Client: The target is Coil containing protein: MAIKTLNKYRDSKGEEHLIAEMKTAKLTKAYQSNFAKLKTVKRAIKVKGYANPVQERRVKELDLVVKSLKAELVIRNPFDLDGILNHGI
The starting antibody Fv is: VH: EVQLVESGGGLVQPGGSLKLSCAASGFTFTTPFYHWVRQASGKGLEWVGRILSKASDYATAYAASMRGRLTISRDDSKNTAFLQMNSLKSDDTAMYYCVIQLSLESDQWGQGTLVTVSS VL: DIVMTQSPLSLSVTPGEPASISCRSSQSLLIMNEYTMLEWYLQKPGQSPQPLIYLASNRFSGVPDRFSGSGSGTDFTLKIIRVEAEDAGTYYCMQSLSLPFTFGQGTRLEIK

Backbone model:
């Protein structure tokens, strides 16, 4: 039914931010960074042929973070949204 | 529970001005975007404009038919958005709805406020 | 501007029977090959519009599961499996891909 998303984002310094209050530039960078991390973990799993429990949890955590940041970007509808969301593909 | 109430509608002569208000409450951990949508009697819905949050520098956007005659603003201390309408024309006569957007899956419409532009 | 075209503009349905409403956009509403920026609303007589469907196929909270949305690209359908009296009103599709956001002209559903 509803898309499950987070209201808060924890940055690399451990500080929490309300996603709705993050500036679009910071939100964009956070999205792109976490998307890249997700791709890296997924690539490692593909090379190995299976995911261990740590990787499984990491993928689930990153997927939720990426999905949450993406949802906020989509509702803001910034200029060049498609370019923002496809960065590094 | 999210609640919102529009006000400020009424009768005005062509060329006149009105300021509509949309008072909102009942949301936590999110910051709303405010949209205005109008509906002339017996007609369909027309998106009029929107204002984003402080995180997006309160960026606004307007339908082409309304550009230059509208200003959307908001006061976050009162959880209220405003639609200032100037140089009103008879074809601006409509019910004006405030729409609060909290996420892709959450929006809520008010009951509307009627604006009548008549000589 | 993206033009949204609905059909039929009016239909009359016997309670318990299905209803189907079509919406077409003048260009694709798909973003990232993932999000289809199409919403459906119901305006019951004398009321403001209420949300039904977001992202073409997802029901808003509280919307009965007899409502379903489908489609991608430019062709979209809202279906009601078994129409109830409370479903009477006007149904609108809206695109939220590109500013200005635009609505279809509406489909009036009457219950016999």
């Amino acid at each position: 039914m509803a898309i499950k998303t987070l209201n808060k984002y924890r940055d690399s310094k451990g500080e929490e931010h309300l996603i709705a209050e993050m500036k679009t530039a910071k939100l964009t960078k956070a999205y792109q960074s976490n998307f890249a991390k997700l791709k890296t973990v997924k690539r490692a799993i593909k090379v190995k042929g299976y995911a261990n429990p740590v990787q499984e949890r990491r993928v689930k955590e990153l997927d939720l973070v990426v999905k949450s940041l993406k949802a906020e970007l989509v509702i803001r509808n910034p200029f060049d949204l498609d370019g923002i969301l496809n960065h590094g593909i | 529970e999210v609640q919102l109430v529009e006000s400020g509608g009424g009768l005005v002569q062509p060329g006149g001005s009105l300021k509509l208000s949309c008072a909102a409450s009942g949301f936590t951990f999110t910051t709303p975007f405010y949209h205005w949508v109008r509906q002339a009697s017996g007609k369909g819905l027309e998106w009029v404009g929107r204002i984003l949050s402080k995180a997006s520098d309160y960026a606004t956007a307007y339908a082409a038919s309304m550009r230059g005659r509208l200003t959307i603003s908001r006061d976050d201390s009162k959880n209220t958005a405003f639609l200032q309408m100037n140089s009103l024309k008879s074809d601006d006569t409509a019910m004006y709805y405030c729409v609060i957007q909290l996420s892709l899956e959450s929006d809520q419409w008010g009951q509307g406020t009627l604006v009548t532009v008549s000589s | 501007d993206i033009v949204m075209t609905q059909s039929p503009l009016s239909l009359s349905v016997t309670p318990g029977e299905p209803a189907s409403i079509s919406c077409r956009s003048s260009q694709s509403l798909l973003i990232m090959n993932e999000y289809t920026m199409l919403e459906w609303y119901l305006q019951k007589p004398g009321q403001s519009p209420q949300p039904l469907i977001y992202l073409a196929s997802n029901r808003f909270s509280g919307v009965p599961d007899r409502f379903s949305g489908s489609g991608s690209g430019t062709d979209f359908t809202l279906k009601i499996i078994r129409v109830e009296a409370e479903d009477a009103g006007t149904y609108y599709c809206m695109q939220s891909l590109s500013l200005p956001f635009t609505f279809g002209q509406g489909t009036r559903l009457e219950i016999k």

Consultant: Every structure and binding outcome here comes from computed predictions rather than measurement.

Client: Numbering each chain sequentially, what do heavy-chain S56->A and light-chain L99->P do?

Consultant: Predicted affinity is higher. In CDR-H2, position 56 trades a hydrogen bond with target T24 for contact with target R76, which heavy-chain L52 now meets too. Light-chain P99 grazes target N77. Small nonpolar groups may suit the arginine's hydrocarbon stem, though neither mutation is isolated. Both enter the working design.

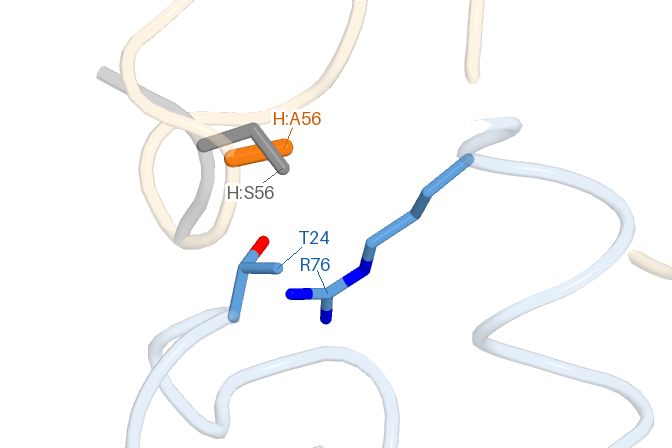
Heavy-chain S56->A near target T24 and R76, with the old side chain gray, the new orange and target residues blue. Dashes in these pictures mark polar contacts in a single prediction; some don't hold up in repeat predictions, and the text doesn't count them.

Client: What about heavy-chain E105->P with light-chain M32->F and Y35->F?

Consultant: Predicted affinity falls sharply, and no reliable binding arrangement emerges. In the working design, heavy-chain E105 skims target A2 and T5, light-chain M32 meets target L85 and N86, and light-chain Y35 meets target K70 and V74. Proline restricts the backbone and might distort CDR-H3, but the cause is unresolved. All are dropped.

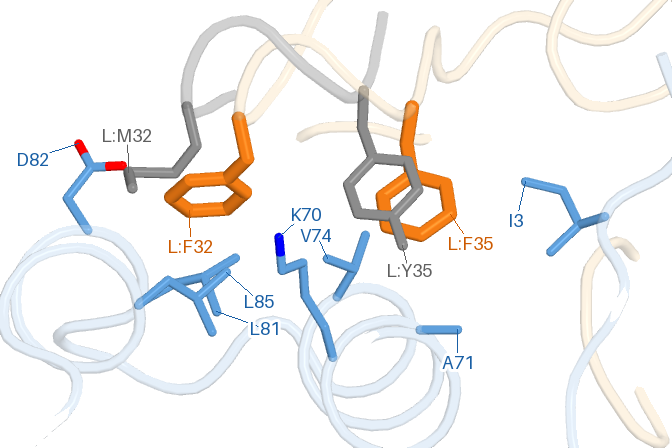
Light-chain M32->F and Y35->F near target K70, V74 and L85.

Client: And light-chain M32->F with N58->D?

Consultant: Predicted affinity is about the same. The CDR-L1 phenylalanine keeps target L85 and swaps N86 for the hydrophobic V74 and L81, while light-chain D58 just reaches target M1. The ring seems tolerated, but neither mutation is kept.

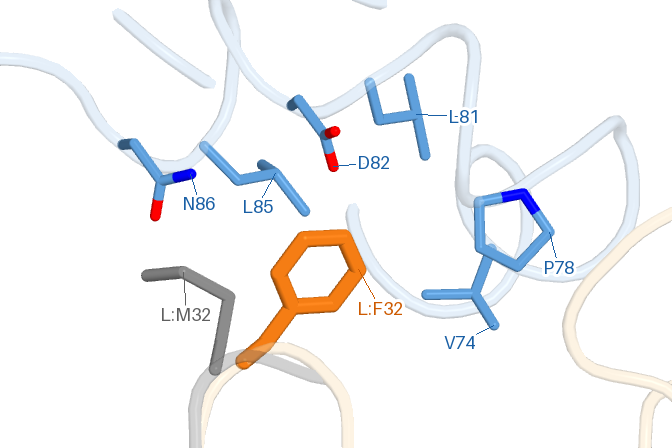
Light-chain M32->F near target V74, L81 and L85.

Client: How about heavy-chain F29->P, L52->M and A56->S, plus light-chain E34->D?

Consultant: These are predicted to impair binding. Heavy-chain position 29 loses target N7 and L18, and serine at 56 only brushes target T24 and R76. Heavy-chain M52 still meets R76, and light-chain D34 preserves the salt bridge to target K70. Lost nonpolar contact could explain the decline, and the set is discarded.

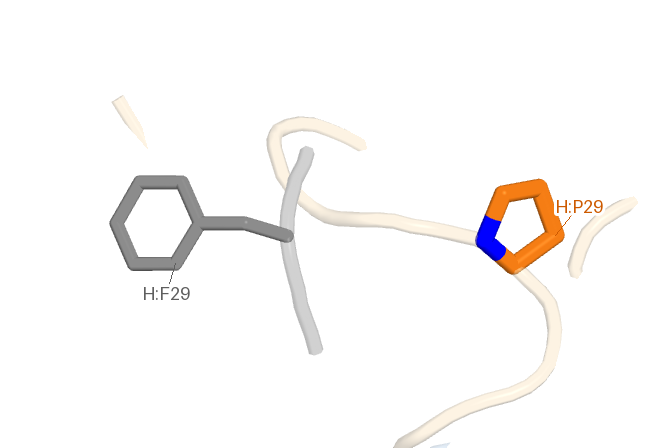
Heavy-chain F29->P, with the old binder overlaid on the new pose.

Client: What happens with heavy-chain L102->R and light-chain M32->F and Y35->F?

Consultant: Predicted affinity rises. Light-chain F32 adds target F35, K70 and I89 to its contacts. Without the tyrosine hydroxyl, light-chain position 35 adds target K67 and A71, suggesting that a nonpolar ring suits this helix face. Heavy-chain position 102 has no lasting contact either way. All three carry forward, and the earlier collapse with these phenylalanines now points toward heavy-chain E105->P.

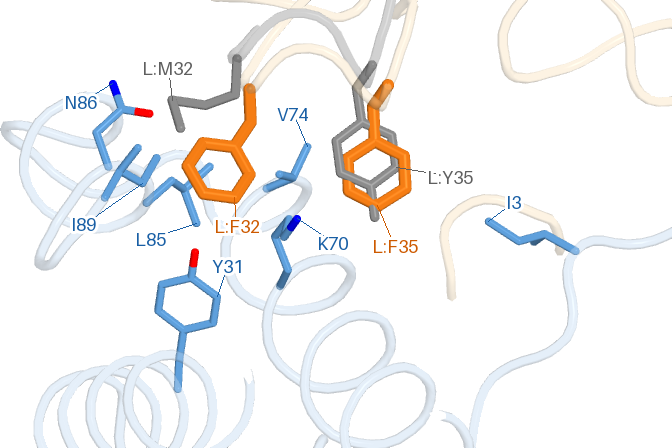
Light-chain M32->F and Y35->F near target K70, V74, L85 and I89.

Client: Then heavy-chain T28->N and T30->R with light-chain N58->D?

Consultant: Predicted binding is essentially unchanged. Heavy-chain R30 creates a salt bridge with target E21, while position 28 stays off the interface. Light-chain D58 settles against target M1 and A2, but light-chain Y54 loses its hydrogen bond to target I3's backbone. Gains and losses may cancel, and nothing is kept.

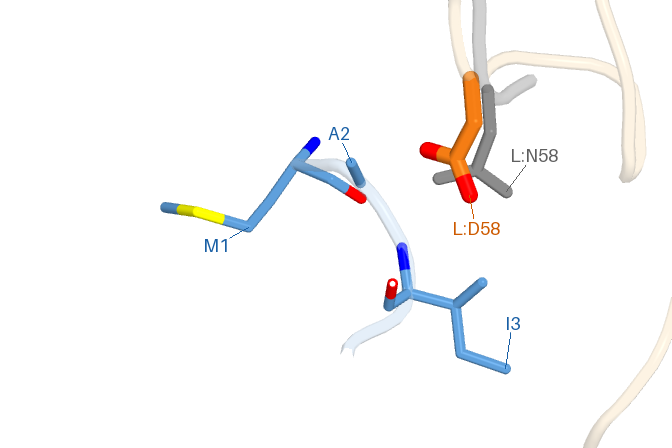
Light-chain N58->D beside target M1, A2 and I3.

Client: What of heavy-chain T28->N and F29->L with light-chain I31->V and F35->W?

Consultant: The combination is predicted to improve binding. Light-chain W35 covers target K70, A71 and V74, though no longer K67. Light-chain position 31 exchanges target L81 for glancing contacts with K70 and L85. Neither heavy-chain site engages the target here, but heavy-chain Q101 gains target I75. Tryptophan's broader ring may help, although the credit is shared. All four join the working design.

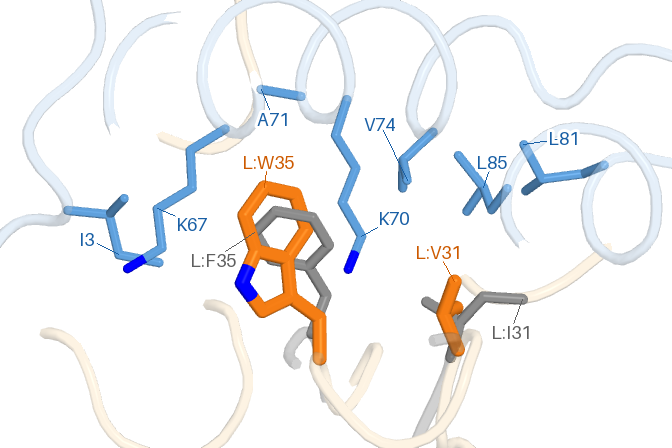
Light-chain F35->W and I31->V near target K70, A71, V74 and L81.

Client: And light-chain S57->T, R59->N, L97->F and S98->N?

Consultant: Predicted affinity holds level. In CDR-L3, position 97 loses its backbone hydrogen bond to target N77, and 98 shifts its faint contact from N77 to target F79. In CDR-L2, 59 leaves target M1 and 57 remains uninvolved. These look like peripheral positions, and the mutations are set aside.

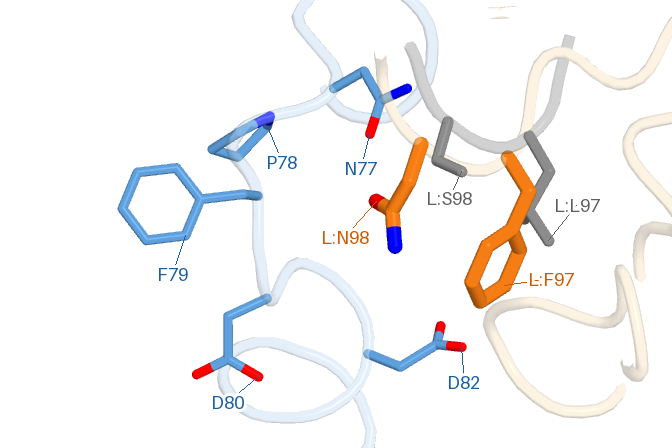
Light-chain L97->F and S98->N near target N77 and F79.

Client: How do heavy-chain T31->I, A55->F and L104->V fare?

Consultant: Predicted affinity is lower. Heavy-chain I31 adds target L18 to A20 and E21, and heavy-chain F55 makes backbone hydrogen bonds with target T24 and R76. Heavy-chain V104 still meets target A71 and I75. The shorter valine might fit less snugly, but the contacts don't explain the loss. None is retained.

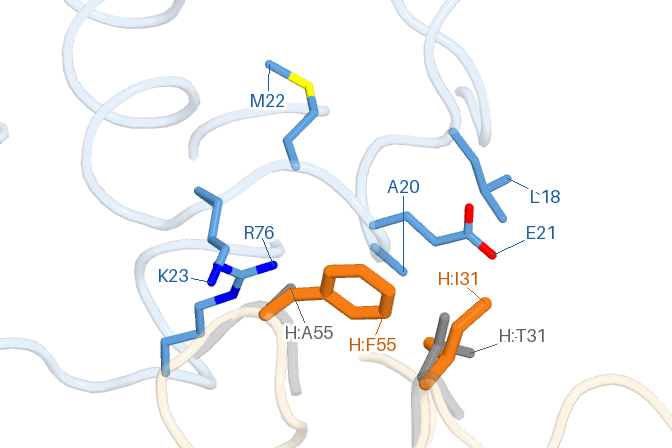
Heavy-chain A55->F and T31->I near target L18, E21 and R76.

Client: What about light-chain R59->S with L97->F?

Consultant: There is little change in predicted affinity. Light-chain S59 skims target M1, as arginine did, and also A2. This time light-chain F97 keeps the hydrogen bond to target N77, which uses its backbone and so needs no particular side chain. The working design stands.

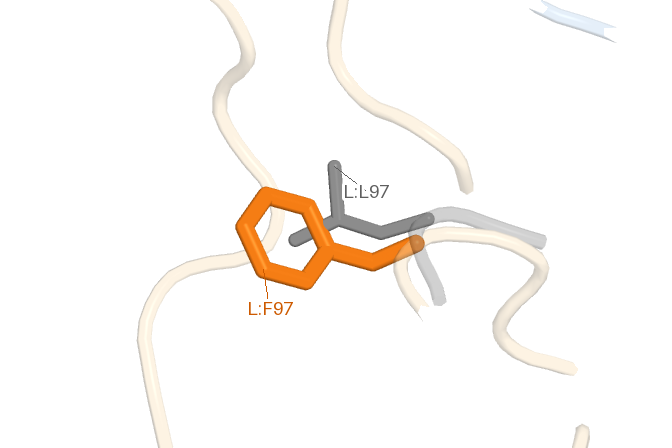
Light-chain L97->F, with no target residue close enough to draw.

Client: And light-chain F32->M with W35->Y?

Consultant: Restoring these starting residues is predicted to impair binding. Methionine still meets target L85 and N86, but tyrosine loses target A71, and heavy-chain Q101 loses target I75. Since methionine and phenylalanine looked interchangeable earlier, tyrosine is the likelier cause. Light-chain F32 and W35 stay.

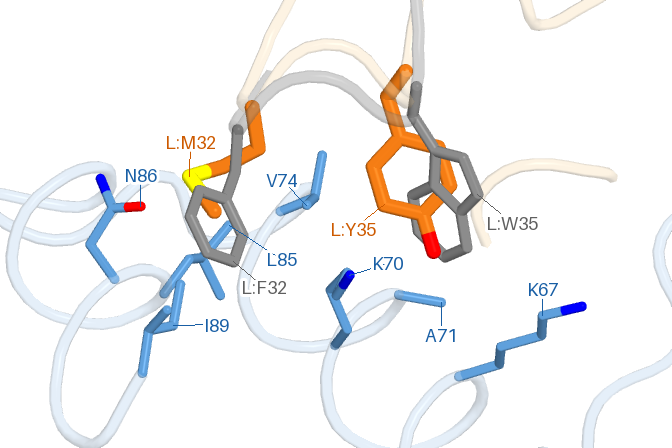
Light-chain W35->Y and F32->M near target A71, V74 and L85.

Client: What do heavy-chain T30->R and D107->T give?

Consultant: Higher predicted affinity. Where threonine made no lasting contact, the long, positive CDR-H1 arginine forms a salt bridge with target E21. Heavy-chain position 107 stays clear of the target. That bridge appeared earlier without a net gain, so the accompanying mutations may matter. Both are adopted.

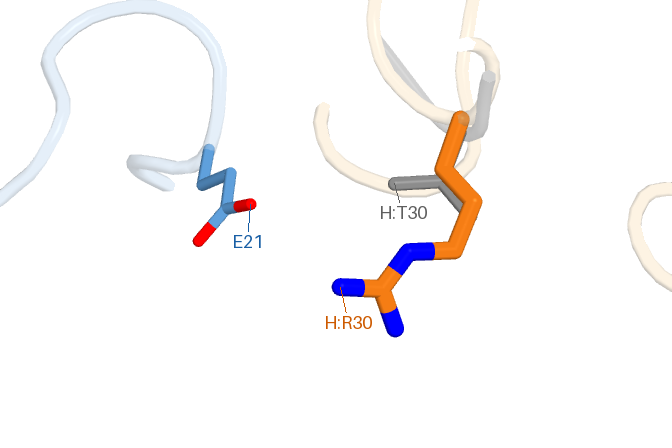
Heavy-chain T30->R beside target E21.

Client: How about heavy-chain A55->W with light-chain F32->N?

Consultant: Predicted affinity scarcely moves. Tryptophan retains alanine's contacts with target E21 and T24, and adds M22, K23 and hydrogen bonds to E21 and R76. Asparagine keeps target L85, loses N86 and hydrogen-bonds to target K70. The extra contacts bring no net predicted benefit, and neither mutation is kept.

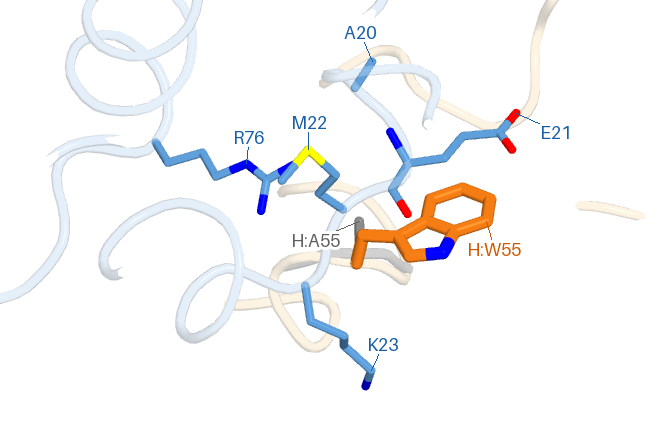
Heavy-chain A55->W near target E21, M22, K23 and R76.

Client: And heavy-chain S53->T with light-chain S98->V?

Consultant: Predicted affinity falls. Threonine grazes target A20 as serine did, valine loses a faint contact with target N77, and heavy-chain A56 comes away from target R76. Both new side chains branch close to the backbone, which might shift their loops. Both serines remain.

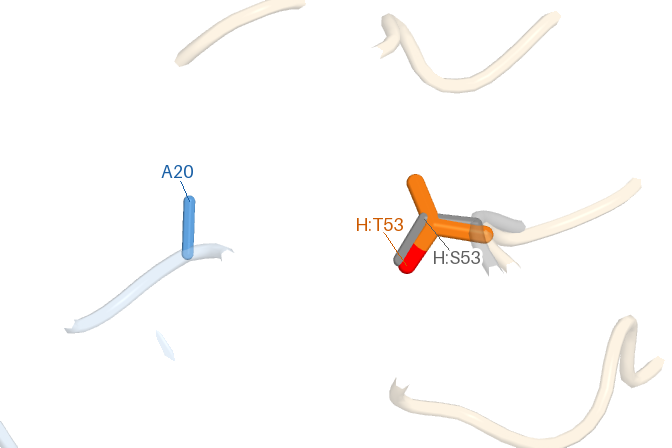
Heavy-chain S53->T beside target A20.

Client: What happens with heavy-chain L104->I and light-chain F32->L?

Consultant: Predicted binding is much as before. Isoleucine preserves the CDR-H3 contacts with target A71 and I75, plausibly because it matches leucine in size and hydrophobicity. Light-chain L32 keeps target N86 but loses L85. The working design is unchanged.

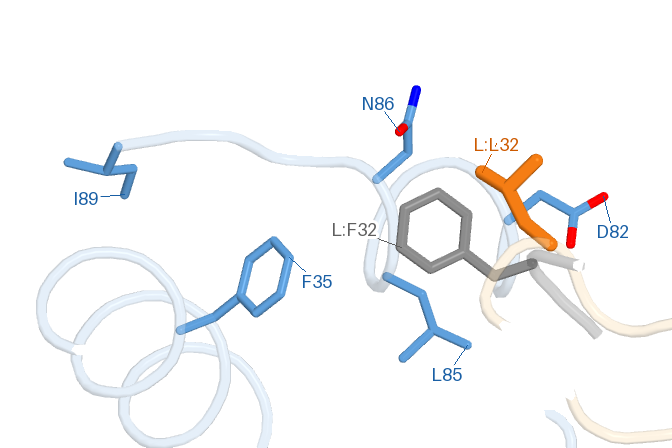
Light-chain F32->L near target L85 and N86.

Client: What of heavy-chain L104->M with light-chain V31->T, N58->R and S96->L?

Consultant: Together they lower predicted affinity. Methionine still meets target A71 and I75, but heavy-chain Q101 loses I75. Light-chain T31 grazes less of the target, R58 keeps the hydrogen bond to target M1 and adds I3, and L96 still skims target N77. A looser hydrophobic fit is possible, though no single cause stands out. All are rejected.

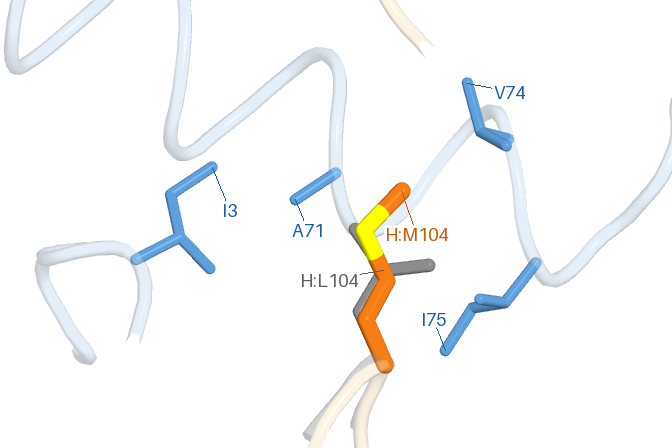
Heavy-chain L104->M near target A71, V74 and I75.

Client: And light-chain E34->Y with W35->D?

Consultant: Predicted affinity is far lower, with no dependable model of the complex. Tyrosine removes the charge that paired with target K70. Aspartate puts a small, charged group where tryptophan covered target I3, K70, A71 and V74, a mostly nonpolar surface. Either could be damaging, and neither is kept.

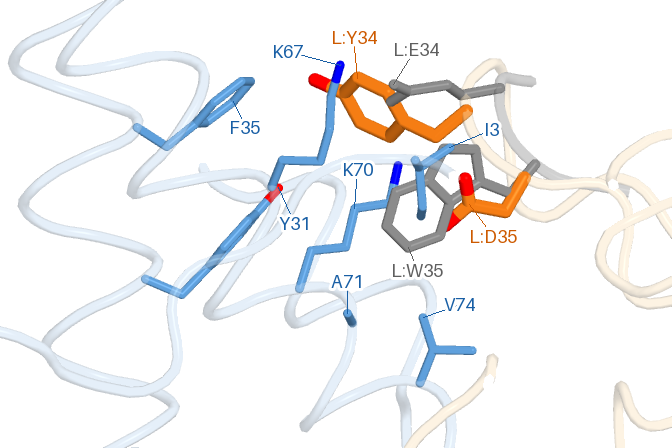
Light-chain E34->Y and W35->D overlaid on the earlier design's pose, near target I3, K70, A71 and V74.

Client: How about heavy-chain S53->T, K54->H and D57->E with light-chain E34->T?

Consultant: They are predicted to impair binding. Heavy-chain E57 loses the salt bridge to target K23 despite keeping its charge, and light-chain T34 touches target K70 without a bridge. Heavy-chain T53 and H54 retain faint contacts with target A20 and K23. As with the previous S53->T, heavy-chain A56 leaves target R76, and here heavy-chain T31 also loses target A20 and E21. Broken bridges and a shifted CDR-H2 may both contribute. The set is dropped.

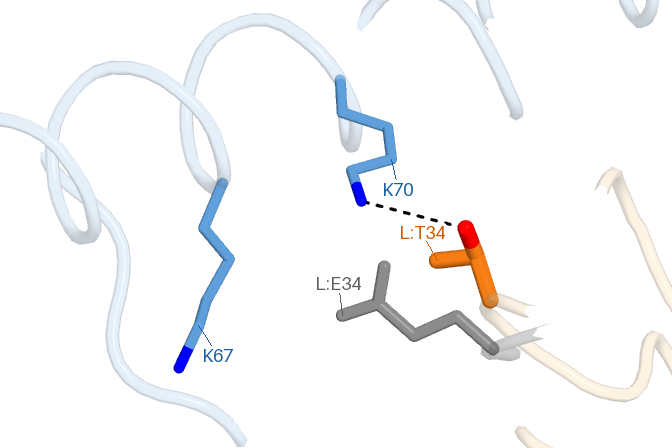
Light-chain E34->T near target K67 and K70.

Client: Which design is best overall?

Consultant: The one carrying heavy-chain T28->N, F29->L, T30->R, S56->A, L102->R and D107->T, with light-chain I31->V, M32->F, Y35->W and L99->P. Its predicted affinity is far higher than the starting design's, and its interface is confidently modelled.
Its sequence is: VH: EVQLVESGGGLVQPGGSLKLSCAASGFNLRTPFYHWVRQASGKGLEWVGRILSKAADYATAYAASMRGRLTISRDDSKNTAFLQMNSLKSDDTAMYYCVIQRSLESTQWGQGTLVTVSS VL: DIVMTQSPLSLSVTPGEPASISCRSSQSLLVFNEWTMLEWYLQKPGQSPQPLIYLASNRFSGVPDRFSGSGSGTDFTLKIIRVEAEDAGTYYCMQSLSPPFTFGQGTRLEIK

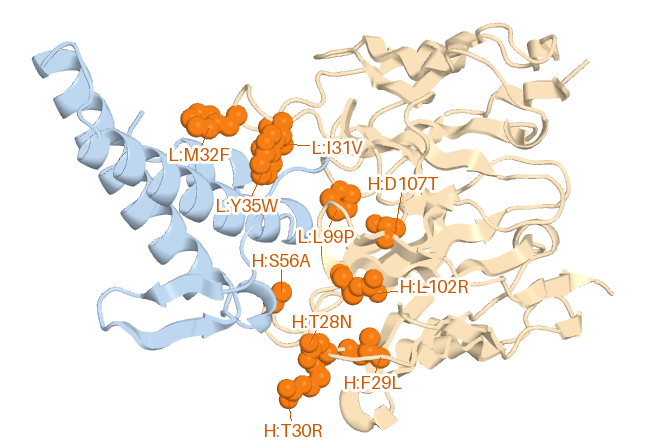
The whole final complex, with the target pale blue, the binder pale orange and side chains that differ from the start as orange spheres.

Client: What does this target want from a binder?

Consultant: The predictions favor nonpolar cover over the target helix bearing A71, V74 and I75: tryptophan at light-chain 35 and leucine or isoleucine at heavy-chain 104, supported by light-chain M37 and heavy-chain F33 and Q101. Heavy-chain L52 and a small A56 rest against target R76.

Around that core, they favor complementary charges: light-chain E34 for target K70, heavy-chain D57 for target K23 and heavy-chain R30 for target E21. Light-chain Y54 and N58 hydrogen-bond to the target's N-terminal backbone, while light-chain 32 and 97 accept varied side chains.

They argue against aspartate or tyrosine at light-chain 35, removing the charge at light-chain 34, proline at heavy-chain 105 and threonine at heavy-chain 53. Extra bulk at heavy-chain 55 shows no predicted benefit. Because these mutations came in groups, each individual preference remains an inference.